Sequence edits to a minibinder against the proteasome lid subunit RPN8/RPN11

The binder covered a surface of Nitrobacteraceae RPN8/RPN11 formed by two helices, several strands and the loops between them, where aromatic and aliphatic side chains lay among charged ones. Every structure and every statement about binding here came from computational prediction, not measurement.

Target sequence: MELILPRKITDLLRCELRGRRNEIGGVMVAEHVGGETFRIVELSVQRSGGTAMHFVRDPEQSKAFLSDFFARTGGDYRRFNYIGEWHSHPAFEVVPSRNDIQAMYQIVEDPEVGTNFAVLVIVRLLLRKSLQMSATLFRAGLSPESVVILVEGKKSGFLSRLRGLLPRILTIGRC

Starting binder sequence: MSRERRRELMRERLKRLKELAKETGPARAILKAMRIFAFSLEALEAAVDVLEKKLERMKKSKGGGKRR

Predicted complex (target, then binder):
Amino acid sequence: MELILPRKITDLLRCELRGRRNEIGGVMVAEHVGGETFRIVELSVQRSGGTAMHFVRDPEQSKAFLSDFFARTGGDYRRFNYIGEWHSHPAFEVVPSRNDIQAMYQIVEDPEVGTNFAVLVIVRLLLRKSLQMSATLFRAGLSPESVVILVEGKKSGFLSRLRGLLPRILTIGRC
Amino acid sequence: MSRERRRELMRERLKRLKELAKETGPARAILKAMRIFAFSLEALEAAVDVLEKKLERMKKSKGGGKRR
Repeated sequence: MELILPRKITDLLRCELRGRRNEIGGVMVAEHVGGETFRIVELSVQRSGGTAMHFVRDPEQSKAFLSDFFARTGGDYRRFNYIGEWHSHPAFEVVPSRNDIQAMYQIVEDPEVGTNFAVLVIVRLLLRKSLQMSATLFRAGLSPESVVILVEGKKSGFLSRLRGLLPRILTIGRC
Repeated sequence: MSRERRRELMRERLKRLKELAKETGPARAILKAMRIFAFSLEALEAAVDVLEKKLERMKKSKGGGKRR
């Protein structure tokens, strides 16, 4: 699986993470661009309810965001849909905690909704500049797998490959 | 409302969705997407809410319902 992060998404993350001591996060929505490649289109941003070590997603804020997104994309669920969750580790490695893993399996193993997979993206802003990221794929009954992150470069159409663990220095951020 | 309560309500909404899918394309699209993509409970709730709003607008465009 490959996950494309457009420049507008990495810019948003750098802006939202600056100066924060507590975890923030939300849900991710993506376009299926073909095969096992997905492009992140938008993120919800929940700025409250987290601690320095813990993030709890608000279901009502997430539902409101998803309802708006589905309406704006005309209900084209095969092309534009939920793909997973994200949150920050402001003081920790971008490695899923035991609680993070448990929460993701609660999503993909929910028998009523039939979720095939979900992705967790963990982010950290180092030195107010460097966006560090990881992406992990969860599927019911399967071990977690690393997702290849493709970050859009400074040049239009340039992508750089991440295996979800390497830090990346972005020299220009926007807020 | 608890997550278990929300699941129970969604189970009933899915029964109605399956019946609507025999008659409407938008309802079929949700069911087909459940076979291909991930739906969290919140995502499924959001998708069904959007469908219900579309159906309500369709009733208004047919000259207004008798339900007031």

The starting binder had 68 residues and three helices. Arginines on the first helix paired with target D110 and E112, and the second helix lay against target Y77 and R78. The following loop, binder residues 37 to 40, met the strands around target F38 and Y82, while the third helix ran along target K63, S67 and F70.

Once K32->D was introduced, the binder became a much tighter binder in the prediction. The lysine, on the second helix, had placed a positive charge beside target R78, whereas the aspartate formed a salt bridge with it. Exchanging repulsion for attraction probably explained the gain, and the binder loop also made new contacts with target F80 and I83. The edit was carried forward.

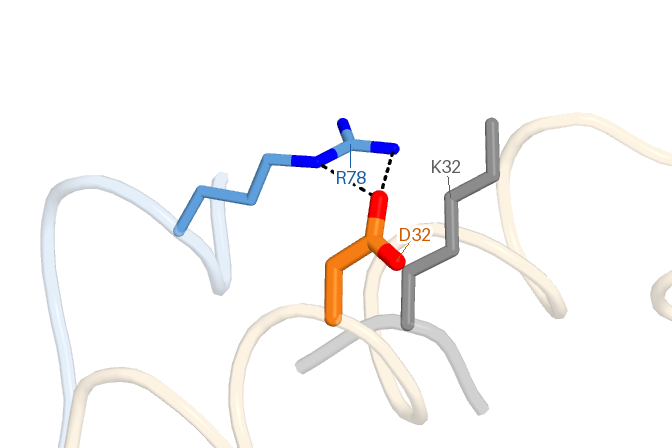
The K32->D edit beside target R78, with the old side chain in gray, the new one in orange and target residues in blue. The close-ups each come from a single predicted structure, whose polar contacts are dashed; the text goes by what most predictions agree on, which may be fewer bonds.

The variant with P26->Y, A38->P and F39->H was predicted to be a stronger binder than the best design so far. On the second helix, P26 had only grazed target Y77, while the larger tyrosine lay against both G75 and Y77. In the loop, P38 kept the alanine's contacts with target Y82 and I83 and met F117 in place of A118, and position 39 shifted from target N81 to V113. Added aromatic contact and a stiffer loop may both have helped, but their contributions could not be separated. All three edits were kept.

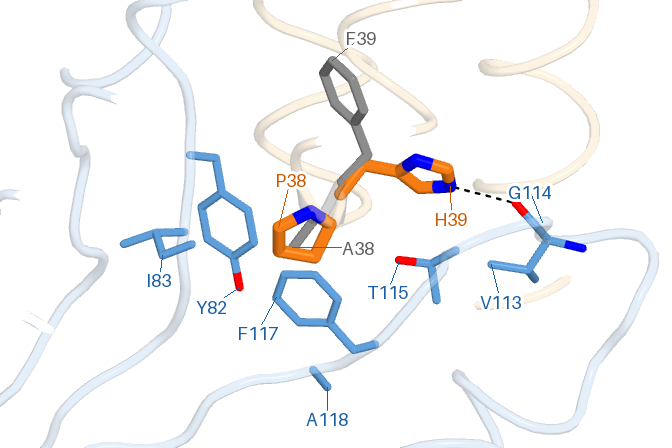
The A38->P and F39->H edits near target Y82, I83, V113 and F117.

For the variant with S40->P and E45->M, the predicted strength of binding persisted. The loop proline touched target Y82 as the serine had, and the methionine on the third helix stayed against target K63. The loop gained hydrogen bonds to target T115 and N116, while binder Y26 lost its contacts with G75 and Y77. Neither edit was kept.

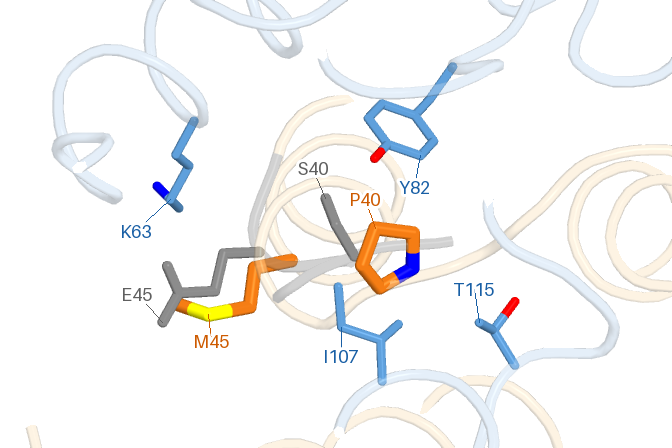
The S40->P and E45->M edits with target K63, Y82, I107 and T115.

After E42->R, the computed affinity for the target was much lower. The glutamate, near the start of the third helix, had rested against target P59, S62 and K63, with R57 nearby. The arginine left this site and made a backbone-to-backbone hydrogen bond with target E112 in an altered pose. A long cation was probably unwelcome so near target R57 and K63, and E42 stayed.

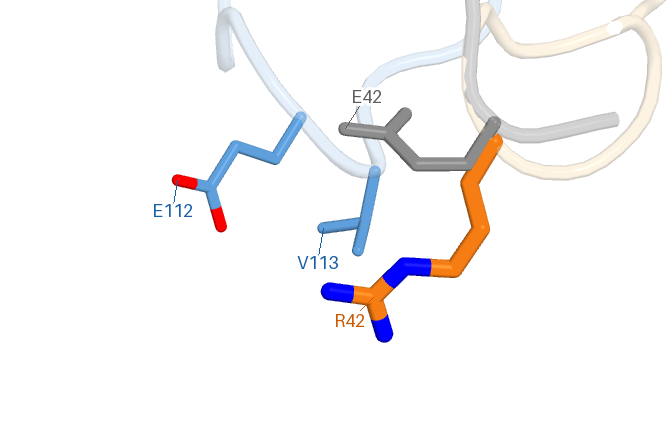
The E42->R edit near target E112 and V113, with the old binder laid onto the new pose.

Carrying D49->E, the binder formed a modelled interaction that roughly matched that of the best design so far. The aspartate on the third helix had made a salt bridge with target K63, and the longer glutamate hydrogen bonded to target S67 instead. One polar contact apparently compensated for the other, and the edit was not adopted.

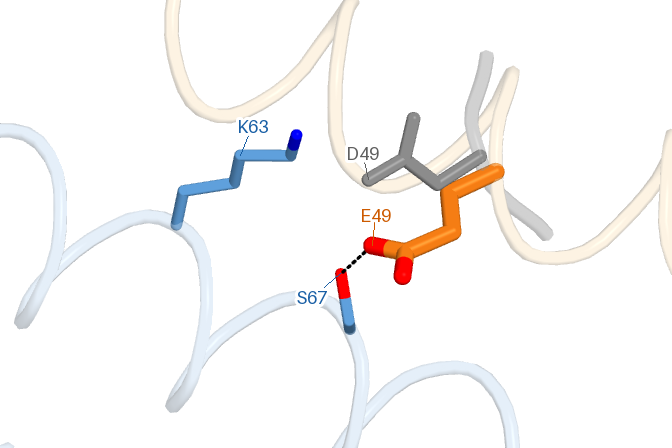
The D49->E edit with target K63 and S67.

The sequence containing E45->M alone was predicted to bind with essentially unchanged tightness. Both side chains lay against target K63, which suggested that contact with the lysine did not depend on a negative charge here. Binder Y26 again lost its contacts without an evident overall cost. The design retained E45.

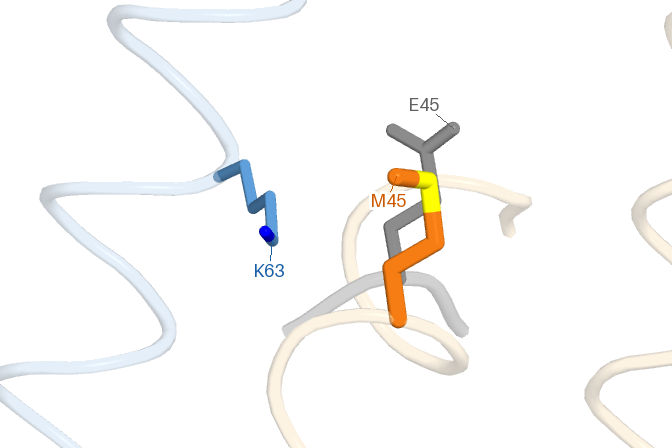
The E45->M edit beside target K63.

Once I36->L and P38->I were introduced, the binder was expected to be far weaker, and no reliable bound structure was obtained. I36, at the end of the second helix, had contacted target H32 and F38, and P38 had sat against target Y82, I83 and F117. Both replacements were hydrophobic, so shape or backbone preference may have mattered, although neither edit could be singled out. Both were discarded.

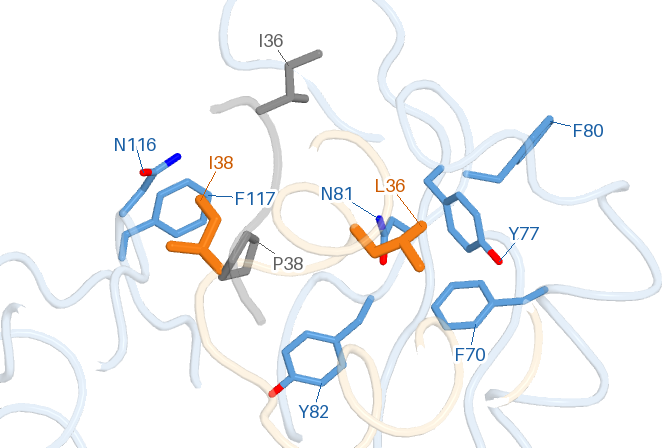
The I36->L and P38->I edits near target Y77, N81, Y82 and F117, with the variant laid onto the earlier design's pose.

The variant with R7->P and A33->G was about equal to the best design so far in predicted binding. The proline on the first helix still touched target D110 but could not reproduce the arginine's salt bridge. The glycine on the second helix gave up the alanine's snug contact with target Y77. Neither interaction appeared essential, although both new residues generally destabilize helices. Neither edit was carried forward.

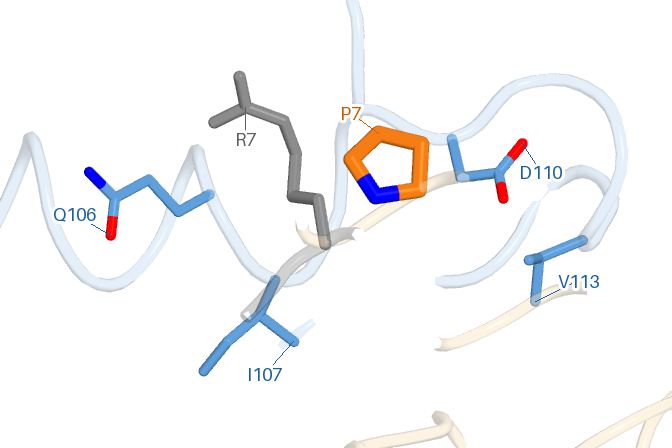
The R7->P edit near target Q106, I107, D110 and V113.

For the A33->D variant, the predicted strength of binding shrank sharply. The aspartate formed a salt bridge with target R78, but the alanine's contact with target Y77 was lost, as was that of binder Y26. Because the glycine variant had tolerated a looser contact, the likelier cause was a charged group crowded beside the aromatic ring and next to binder D32. A33 was retained.

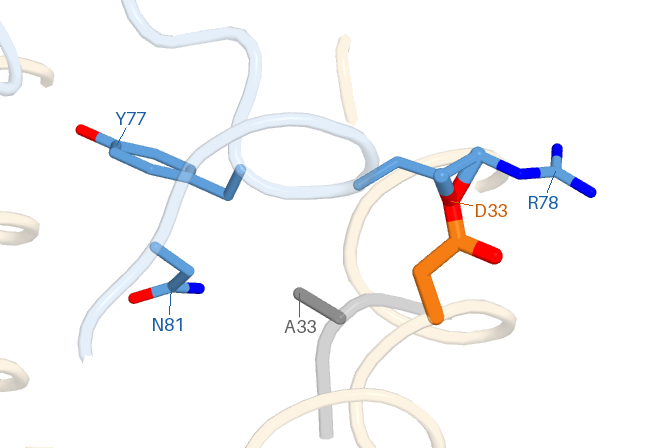
The A33->D edit with target Y77, R78 and N81.

After P38->K, H39->A and A47->G, the expected affinity was far lower, and the binder could not be placed with confidence. The edits put a charge where proline had met target Y82, I83 and F117, shortened the side chain that touched target V113, and removed a third-helix methyl group from target F70 and Y77. Any of these could have contributed, and none was kept.

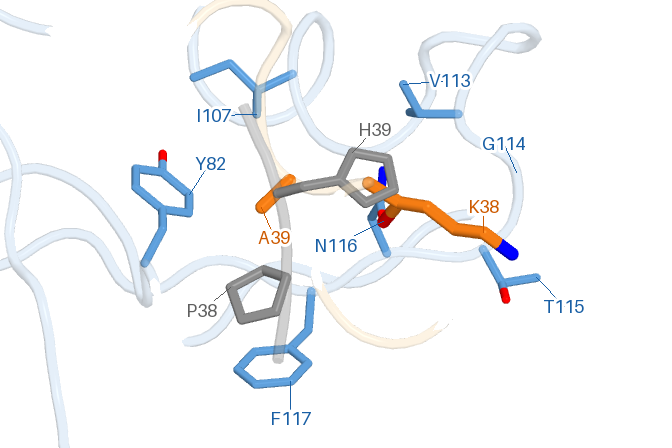
The P38->K and H39->A edits near target Y82, V113, N116 and F117.

Carrying M10->Y, I36->F and P38->G, the binder was predicted to interact far more weakly than the best design so far, with no dependable position on the target. Aromatic rings replaced the first-helix methionine beside target V113 and the isoleucine beside target H32 and F38. Glycine removed both the bulk and the rigidity of the loop proline. Crowding and added flexibility were plausible causes, and the variant was dropped.

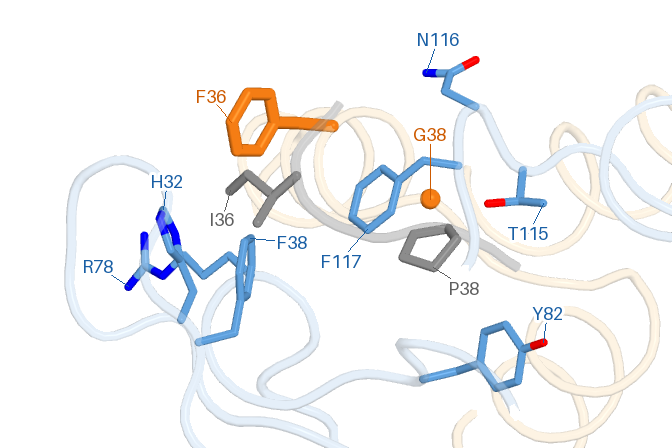
The I36->F and P38->G edits near target H32, F38, Y82 and F117.

The sequence containing R3->E and P38->D bound much more loosely in the model, which left its placement uncertain. R3, on the first helix, had only brushed target Q106, whereas P38 had occupied the largely nonpolar site at target Y82, I83 and F117. Burying a carboxylate there seemed the more likely problem, although the charge reversal near target E109 and D110 could also have contributed. Neither edit was kept.

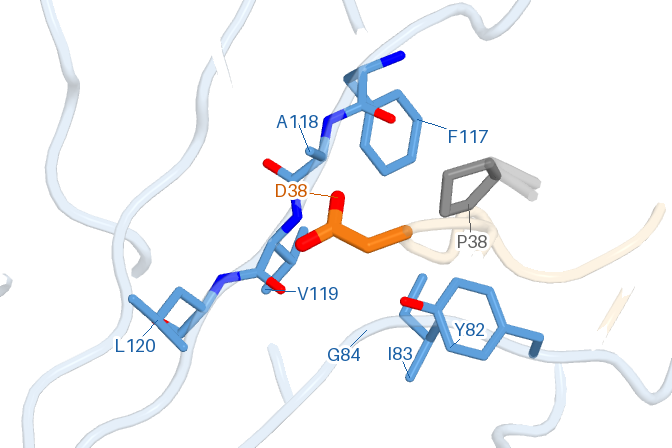
The P38->D edit near target Y82, I83 and F117, with the variant laid onto the earlier design's pose.

Once M10->Y and E42->D were introduced, the binder became weaker in the prediction. The tyrosine kept the contact with target V113 and added D110. The aspartate formed a salt bridge with target R57 and still touched P59, but no longer reached S62 or K63. The contacts did not clearly explain the decline or assign it to either edit, and both were set aside.

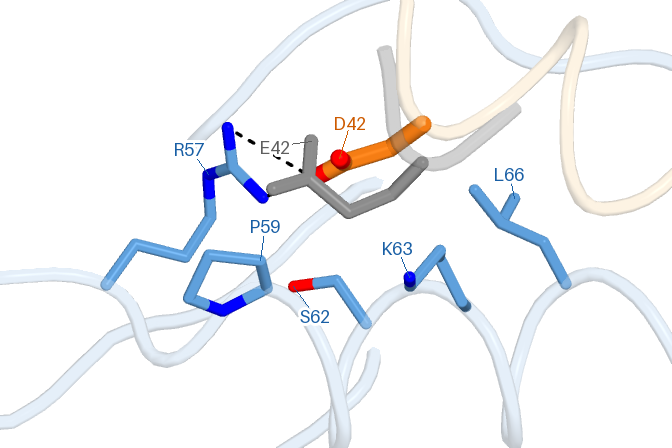
The E42->D edit with target R57, P59, S62 and K63.

The variant with P38->A, S40->A and E42->F was computed to be a much weaker binder than the best design so far and yielded no trustworthy complex. It trimmed two loop residues that touched target Y82 and introduced a bulky ring where glutamate had met target P59, S62 and K63. Alanine at position 38 had been accommodated in the starting design, so the other edits, or the combination, may have been responsible. The variant was discarded.

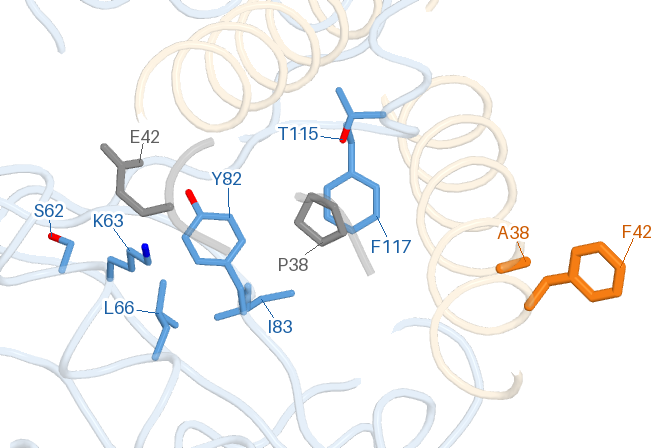
The P38->A and E42->F edits near target K63, L66, Y82 and F117, with the variant laid onto the earlier design's pose.

For the variant with R3->W, Y26->H and E42->L, the modelled strength of binding held steady. The tryptophan lay against target E109. The histidine lost target Y77 but stayed on G75 and hydrogen bonded to its backbone, while the leucine kept only target P59. An acid at position 42 therefore appeared dispensable, at least alongside these other edits. None was adopted.

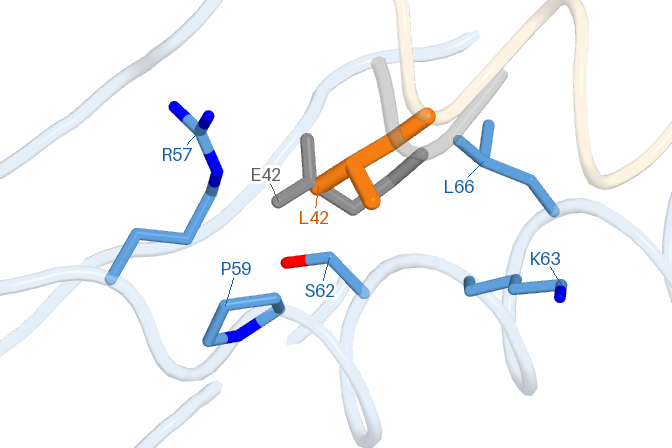
The E42->L edit near target R57, P59, S62 and K63.

After A29->V and D49->E, the predicted affinity was higher. A29, on the second helix, had scarcely reached target R78, whereas the branched valine fitted against both Y77 and R78. E49 again exchanged the salt bridge to target K63 for a hydrogen bond to S67. Since D49->E alone had made little difference, the gain probably came from the valine filling space beside these two residues. Both edits were carried forward.

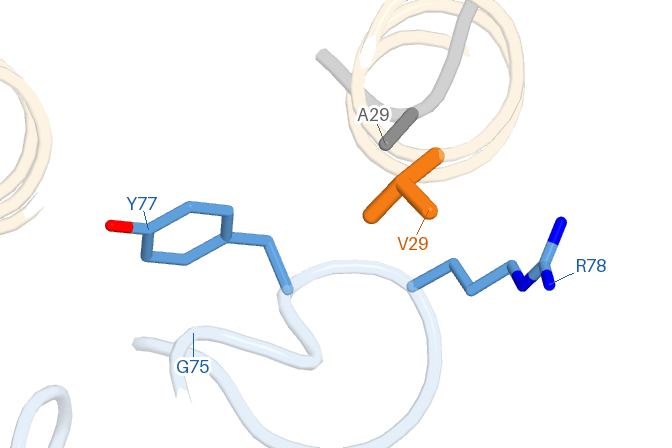
The A29->V edit with target G75, Y77 and R78.

Carrying H39->R, the binder formed a predicted interaction comparable to that of the best design so far. The histidine had touched target V113 and N116 and made a backbone hydrogen bond to N116. The arginine preserved the N116 interactions and hydrogen bonded to the backbone of target V113 and T115. These additions brought no evident benefit, and H39 stayed.

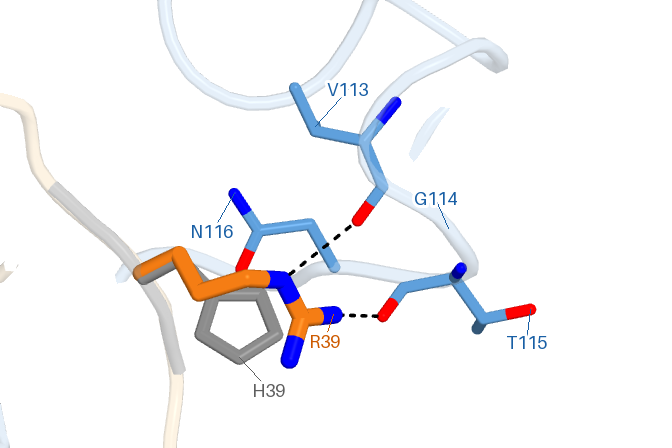
The H39->R edit with target V113, G114, T115 and N116.

The best design overall carried P26->Y, A29->V, K32->D, A38->P, F39->H and D49->E. It was predicted to bind far better than the starting design, with a confidently modelled interface.

Final binder sequence: MSRERRRELMRERLKRLKELAKETGYARVILDAMRIFPHSLEALEAAVEVLEKKLERMKKSKGGGKRR

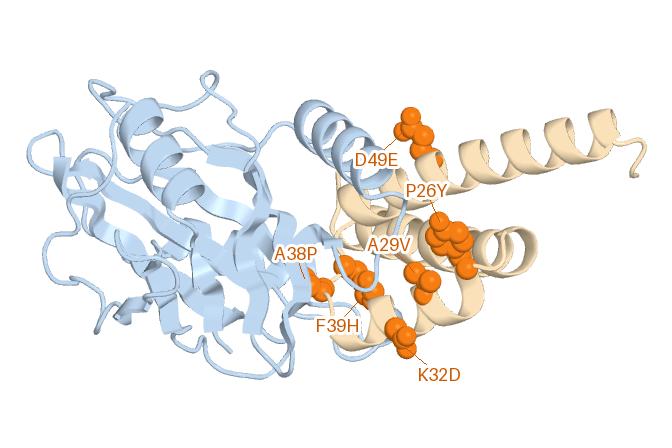
The final complex, with the target in pale blue, the binder in pale orange and the side chains that differ from the start as orange spheres.

Taken together, the predictions favored a second helix fitted closely to target Y77 and R78, with an acid at binder position 32, a compact hydrophobic residue at 29 and a small uncharged one at 33. In the loop region, they favored keeping I36 and P38 against target H32, F38, Y82, I83 and F117. Every variant that replaced P38 lost its reliable pose, although each also carried other edits. Binder F37, A46, A47 and V50 supplied further nonpolar contact with the target's strands and the helix bearing F70, but none was tested alone.

Binder positions 26, 39, 45 and 49 appeared to accept more than one side chain, and glutamate suited position 42, with leucine tolerated in one combination. The predictions argued against a positive charge at 32 or 42, aspartate at 33 and, less certainly, any charge at 38. A new salt bridge did not by itself signal improvement, since pairing with target R78 was favored from position 32 and disfavored from the adjacent position 33.